Side-chain changes in a minibinder against a Thermaceae outer membrane beta-barrel protein

The starting design is a 63-residue minibinder whose two helices lie against the strands of its target, an outer membrane beta-barrel domain protein from Thermaceae.

Target sequence: MKKLVWIGFLLVLSAFAQGRAFLEGSTSSIDLTFTNPTQFGLQLDLSGGVKELAGPFGLKGGAGINVEQGTASFNLSAGALFSFGRSGIIPQAGLGFRANFGGGTTTFAVQAQVGLEYPVNRNVSLVVDTLPTVTFGGQTVFAINMRAGLRVYP

Starting binder sequence: DPSEELRAAFIRRAVNFASSLIELKKSSDDDDDDDDEFSRRLISVFIEYFEQMARLLIRMLSA

The two are predicted to dock like this:
């Protein structure tokens, strides 16, 4: 096993101890693509992350399943998350990467996140996002996904 | 149009979820000391919503 992989893993674990860790389940629709007619897609993701590593800065990553055009694919994602506030409605922004595997191909995307977190109580939040996304690996495609999720802070 | 049917199915599930959240909020308005109970019910409502979306996803693969 490569030493760099173990060092990276330990750094991630240390980051989670420094901030406010969470788990999140989410659903997304893919309805705003550059196609005519547009086709409907659906994503289901499980994510984890940490807020407040340094002020508004945090990290988020996850895995999920996508279906569009009758084809299933698996995705992995990781990125930065910025949260602006700690109570009430909390605006959030983020930028990250998503890799999709399926249909004999691998595609890579850069995905932004612009959304709101609503803390229902100390441990549970609702999250809604818009996700402008550019996908590469074939024809370059722009889409805007809409996401709703539930976030739990242990 | 199968794409339209799938879109409508998604919207129905999203509307049902929003309705469940509204009903949950109404039942909890007199219940400050039940934050743990509210959280468990909210998580349960979301898990059911997520399951219904998972069933829709499976239907999309079968069509």
């Amino acid at each position: 096993m490569k030493k760099l992989v173990w060092i990276g893993f330990l750094l991630v674990l240390s980051a989670f101890a420094q901030g406010r860790a969470f788990l999140e389940g989410s659903t997304s629709s893919i309805d705003l693509t550059f196609t005519n007619p547009t086709q409907f897609g659906l994503q289901l993701d499980l994510s984890g992350g940490v807020k407040e590593l340094a002020g508004p800065f945090g990290l988020k990553g996850g895995a999920g399943i996508n279906v569009e055009q009758g084809t299933a694919s698996f995705n992995l994602s990781a990125g930065a998350l910025f949260s602006f506030g700690r109570s009430g409605i909390i605006p959030q922004a983020g930028l990250g990467f998503r890799a999709n595997f399926g249909g004999g191909t691998t595609t890579f995307a850069v995905q932004a996140q612009v959304g709101l977190e609503y803390p229902v109580n100390r441990n549970v939040s609702l999250v809604v996002d818009t996700l402008p996304t550019v996908t590469f690996g074939g024809q370059t495609v722009f889409a805007i996904n809409m996401r709703a999720g539930l976030r739990v802070y242990p | 149009d199968p794409s339209e049917e799938l879109r409508a199915a998604f919207i129905r599930r999203a509307v049902n979820f929003a309705s469940s959240l509204i009903e949950l909020k109404k039942s909890s308005d007199d219940d400050d000391d039940d934050d743990d109970e509210f959280s468990r019910r909210l998580i349960s409502v979301f898990i059911e919503y997520f399951e219904q979306m998972a069933r829709l996803l499976i239907r999309m693969l079968s069509a």

Helix 1 of the binder contributes R7, which forms a salt bridge with target D31, and F10, which rests on target S29, F40 and L42. Helix 2 runs from target V120 and N121, across L150 and T27, to V67 and A72, making mostly nonpolar contacts. All structures and outcomes here are computed predictions, with no assay behind them. Each candidate is built from the running best and compared with it.

1. The first candidate changes F to L at position 46 in helix 2, where the ring lies over target G25, G149 and L150. It ranks far worse, and no reliable binding pose emerges. Glycines have no side chain and leave a shallow hollow on a sheet, which leucine probably fills less well than a flat ring.

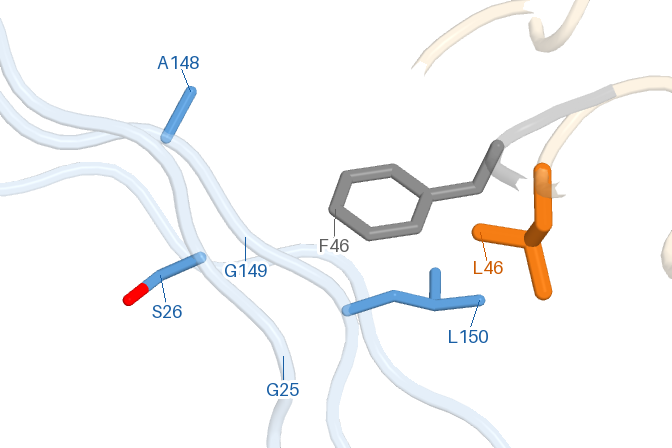
F to L at binder position 46 near target G25, G149 and L150, with the old side chain gray, the new one orange and target residues blue. Each close-up shows one of several predicted models, with close polar atoms joined by dashes; the discussion ignores those that don't recur across predictions.

2. The same phenylalanine over the target's glycines is next changed from F to H at position 46. The change is predicted to be severely damaging, and the binder's placement becomes uncertain. Histidine keeps a flat ring but is smaller and polar, which suggests that flatness alone is insufficient.

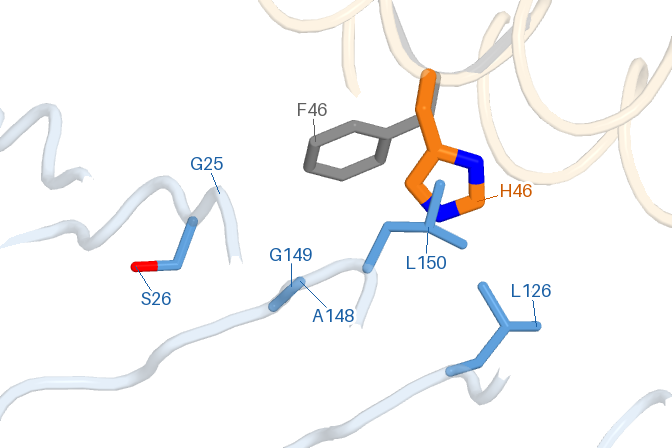
F to H at position 46, laid onto the earlier design's pose, near target G25, G149 and L150.

3. Changing R to K at position 7 alters the helix 1 residue that pairs with target D31 and leans on F40. The candidate comes out behind in the prediction, without a dependable pose. Lysine keeps the charge, so arginine's reach and flat, hydrogen-bonding tip may be what matters.

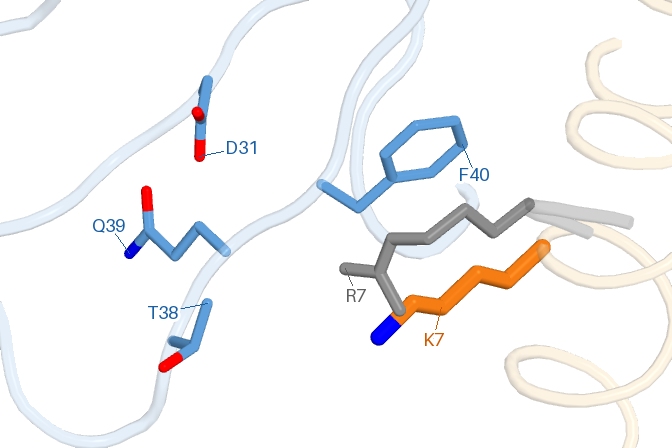
R to K at position 7, beside target D31 and F40.

4. This candidate combines L to V at position 42, I to R at position 43 and F to E at position 46. All three original residues touch target L150, while binder L42 also meets V120 and F46 covers the glycines. The combination is computed to be unfavorable, and its pose is unresolved. Placing charges on a nonpolar patch is a plausible cause, but no single change can be blamed.

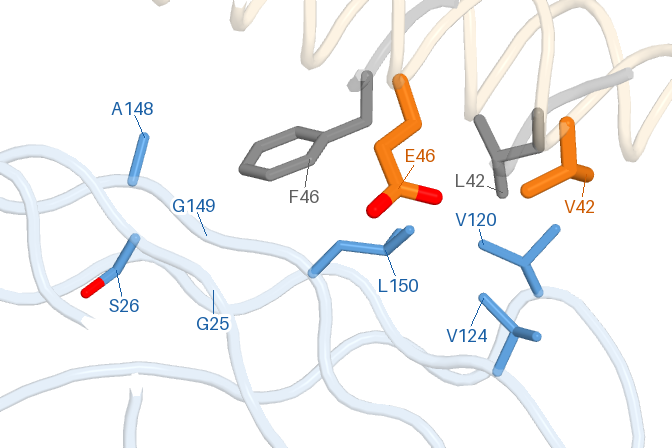
F to E at position 46 and L to V at position 42, near target G25, V120, G149 and L150.

5. Changing F to N at position 46 puts a small amide in place of the ring that covers target G25, G149 and L150. It is predicted to destabilize the complex greatly, again with no trustworthy pose. Together with leucine and histidine, it suggests that the site needs both breadth and hydrophobicity.

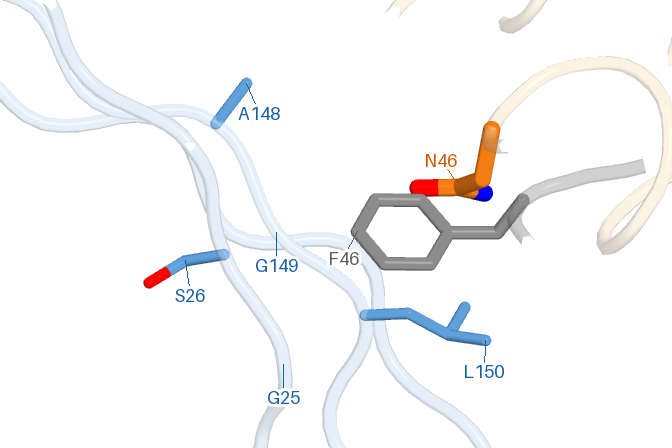
F to N at position 46, near target G25, G149 and L150.

6. Here L to V at position 42 is made alone, shortening the side chain that meets target V120 and L150. The candidate ranks better and becomes the running best. Valine touches target V120 and L126, and binder I43 gains contact with target V124. The smaller residue may let the helix settle into this nonpolar patch, and it now seems an unlikely culprit in candidate 4.

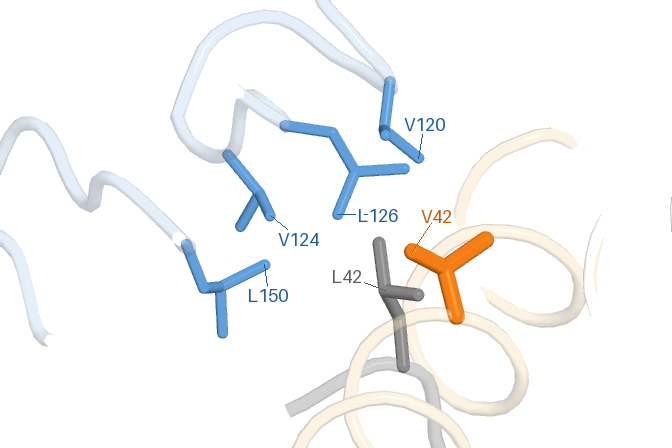
L to V at position 42, among target V120, V124, L126 and L150.

7. The next change is L to V at position 57, late in helix 2, where leucine sits among target L44, I65 and V67. It is computed to be unfavorable. Valine keeps target L44 and V67 and adds L42, but is apparently too short to reach I65. Farther away, binder F38 leaves target V120, and binder S39 trades its hydrogen bond with target N121 for one to the V120 backbone, hinting that the helix shifts.

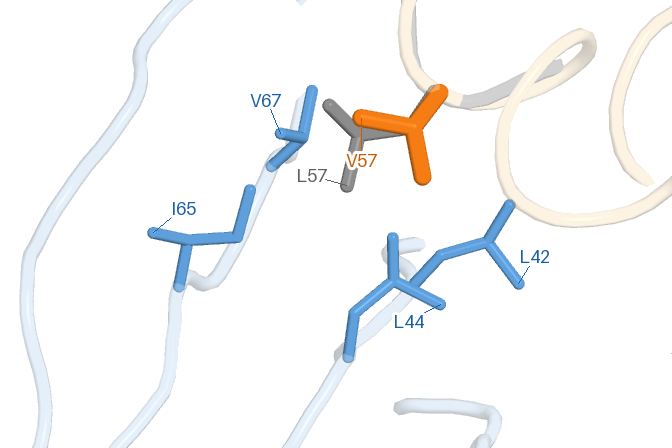
L to V at position 57, among target L42, L44, I65 and V67.

8. Changing M to Q at position 53 replaces a helix 2 methionine that lies against target T27 and L42. The candidate comes out behind in the prediction. Glutamine forms a hydrogen bond with T27 but no longer touches target L42, while binder Y49 loses its own bond to T27 and F46 moves off G25. The new bond may merely replace an old one, at some cost in nonpolar contact.

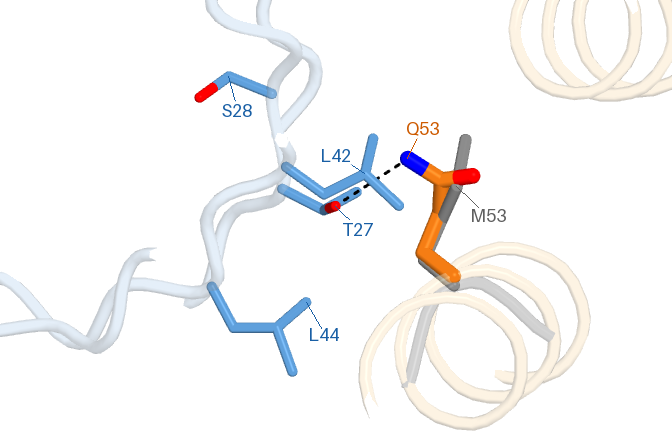
M to Q at position 53, beside target T27, L42 and L44.

9. This candidate combines L to V at position 21 in helix 1 with F to M at position 50 and L to H at position 61 in helix 2. The original residues touch, respectively, target L126; S26, T27 and L44; and V67 and A72. The set is predicted to be advantageous, and all three changes enter the running best. V21 adds target V120, M50 keeps T27 and L44, and H61 retains the leucine's partners while hydrogen bonding to the backbone of loop residue G70. Binder S3, R7 and F10 gain contacts, although V42 and I43 lose some. A polar side chain plausibly suits the loop edge, but no change is isolated, so the credit stays with the set.

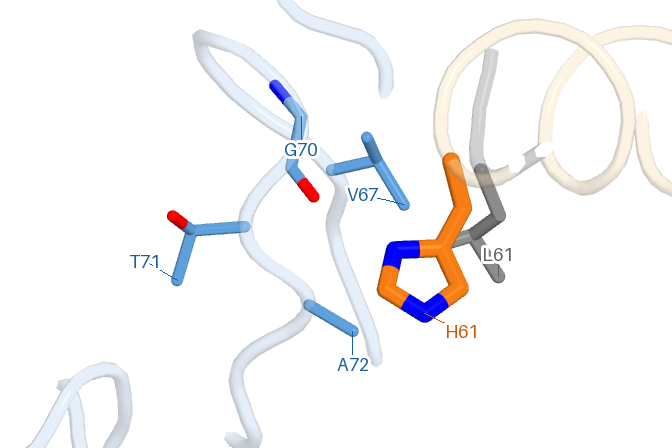
L to H at position 61, near target V67, G70 and A72.

10. M to Q at position 53 is tried on the new running best, in which the methionine touches only target T27. It is predicted to be tolerated, ranking about the same, and methionine stays. Glutamine still rests on T27. Binder Y49 gains a hydrogen bond to the target A148 backbone, while M50 leaves target L44 and S3 leaves T38 and Q39. The contrast with candidate 8 may arise because methionine here has no contact with target L42 to give up.

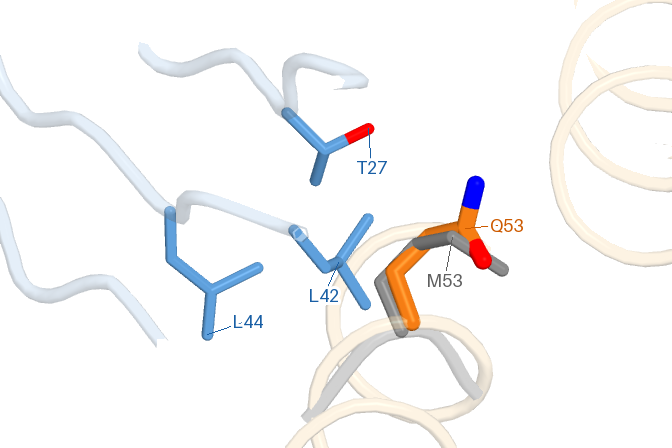
M to Q at position 53, with target T27, L42 and L44.

11. Changing A to F at position 14 enlarges a helix 1 residue that only grazes target A148. The result ranks far worse. The ring does settle against A148, but binder F10 loses target M146, and S3 loses T38 and Q39. The added bulk probably props helix 1 away from the barrel.

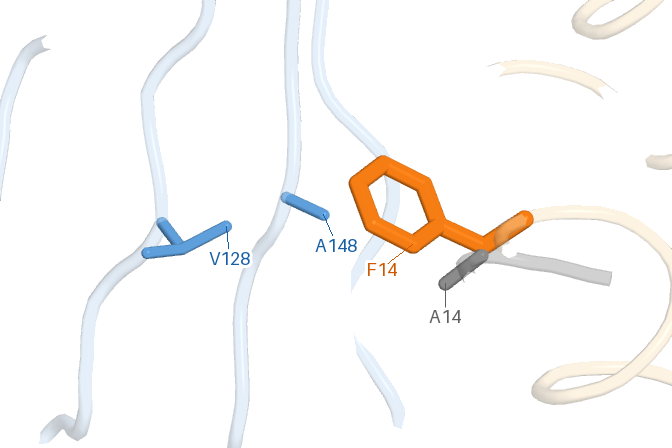
A to F at position 14, near target V128 and A148.

12. This candidate changes S to Q at position 3, L to I at position 6 and M to S at position 53. S3 hydrogen bonds to the target T38 backbone and touches Q39, L6 rests on target F40, and M53 on T27. The combination is computed to be strongly unfavorable. Each new residue only brushes the target, binder F10 loses target F40 and M146, and binder L56 loses target L42. A general loosening is the likely cause, though the changes' shares cannot be separated.

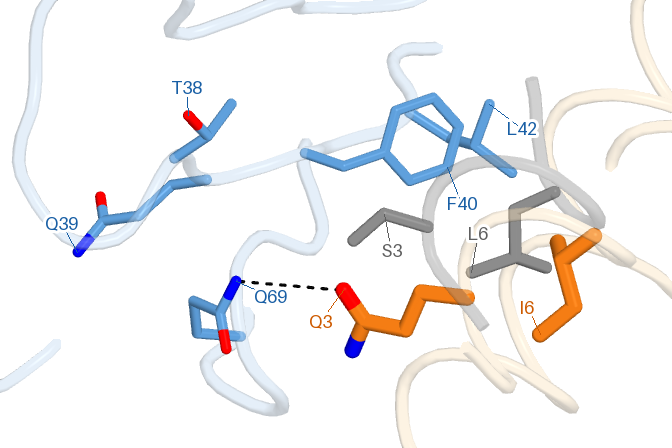
S to Q at position 3 and L to I at position 6, near target T38, Q39 and F40.

13. Changing M to L at position 60 alters a residue near the end of helix 2 that stretches across target F40, G41 and L42. It is predicted to destabilize the complex severely. Leucine keeps those partners and adds V67, although binder S3 and F10 lose contacts. The local contacts do not explain the result; a branched chain may fit over the glycine less well than flexible methionine.

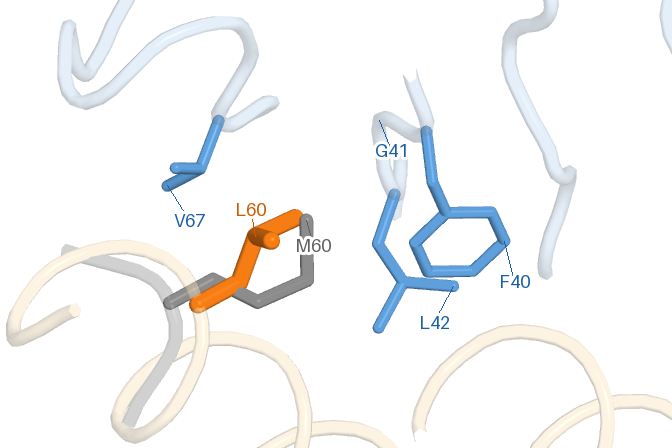
M to L at position 60, with target F40, G41, L42 and V67.

14. The next change, A to L at position 63, affects the binder's last residue, which has no stable contact with the target. The candidate comes out far behind in the prediction. Leucine makes no lasting contact either, and only the touch of binder S3 on target Q39 is lost, so the contacts leave the outcome unexplained.

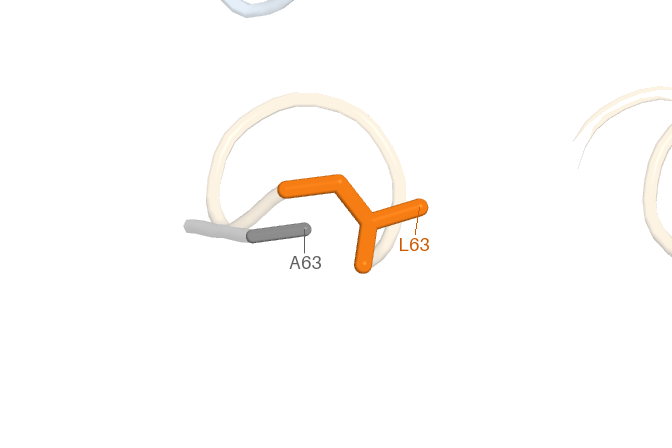
A to L at position 63, with no target residue close enough to be drawn.

15. Changing M to Y at position 60 puts a ring in place of the methionine spanning target F40, G41 and L42. It is predicted to be highly damaging. Tyrosine touches F40 and hydrogen bonds to its backbone and to target Q69, but gives up G41 and L42. As with leucine, the site seems to prefer a slim, unbranched chain, and the new bonds do not compensate.

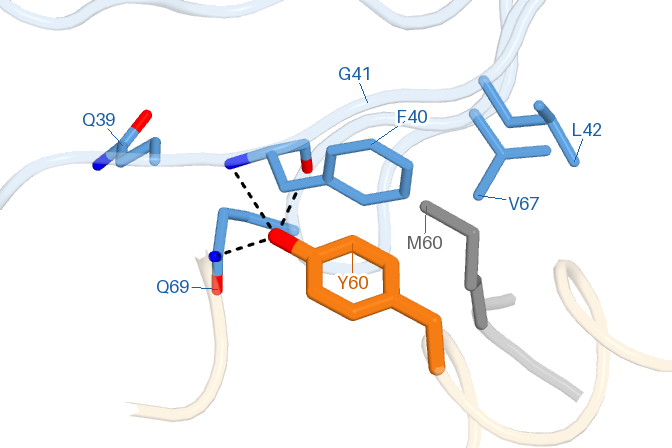
M to Y at position 60, near target F40, G41, L42 and Q69.

16. Changing F to L at position 38 trims a residue early in helix 2 that contacts target V120 and N121. The change is computed to be favorable and is carried into the running best. Leucine keeps V120, while binder V21 loses it. Binder I22 gains target Y118, and the backbone of binder D35 hydrogen bonds to N121. Removing the ring may let both helices sit closer to this edge of the site.

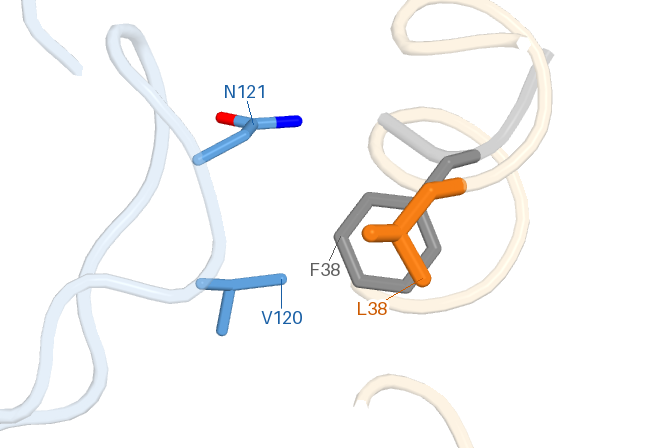
F to L at position 38, beside target V120 and N121.

17. Changing F to R at position 10 replaces a helix 1 ring that spreads over target T27, S28, S29, F40, L42 and M146. The candidate ranks worse. Arginine hydrogen bonds to target S29 and the backbones of T27 and M146, but covers only S29 and F40, and binder R7 loses its salt bridge with D31. The polar bonds probably fail to repay the lost packing, and the two nearby arginines may repel each other.

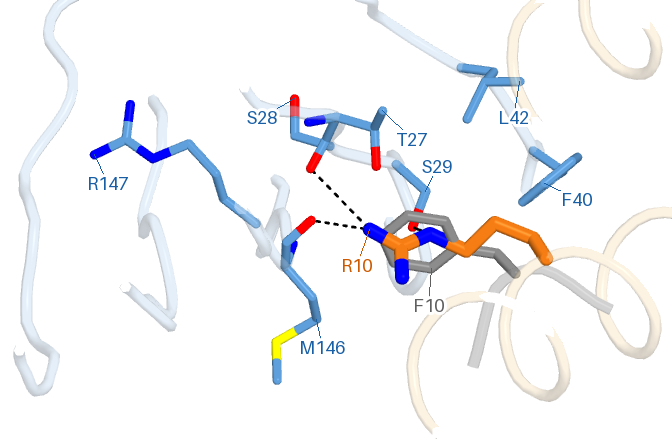
F to R at position 10, among target T27, S29, F40, L42 and M146.

The overall best design is candidate 16, which carries V21, L38, V42, M50 and H61. It ranks far better than the start, and its interface is predicted with confidence.

Final binder sequence: DPSEELRAAFIRRAVNFASSVIELKKSSDDDDDDDDELSRRVISVFIEYMEQMARLLIRMHSA

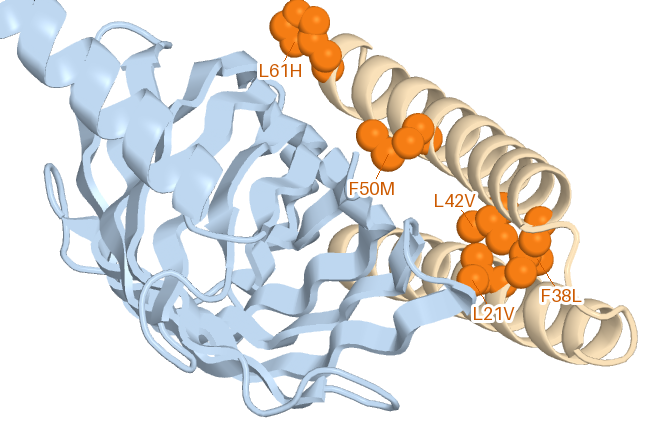
The whole final complex, with the target pale blue, the binder pale orange and the side chains that differ from the start as orange spheres.

Against this target, the predictions favor nonpolar side chains matched closely to the relief of the sheet. Binder position 46 calls for a broad hydrophobic ring over target G25 and G149, and position 10 for phenylalanine near target F40 and L42. Leucine at 57 reaches target I65, and flexible methionine at 60 spans G41. Near target V120, smaller residues are favored, with leucine at 38 and valine at 42. The favored polar contact is arginine at 7 paired with target D31. Histidine at 61, bonded to the target G70 backbone, is supported only together with V21 and M50, while tolerance of glutamine at 53 depends on the surrounding design.

The predictions weigh against a large ring at 14, smaller or polar residues at 46, valine at 57, leucine or tyrosine at 60 and, for unclear reasons, leucine at 63. They also disfavor trading nonpolar coverage for new hydrogen bonds at positions 10 and 60.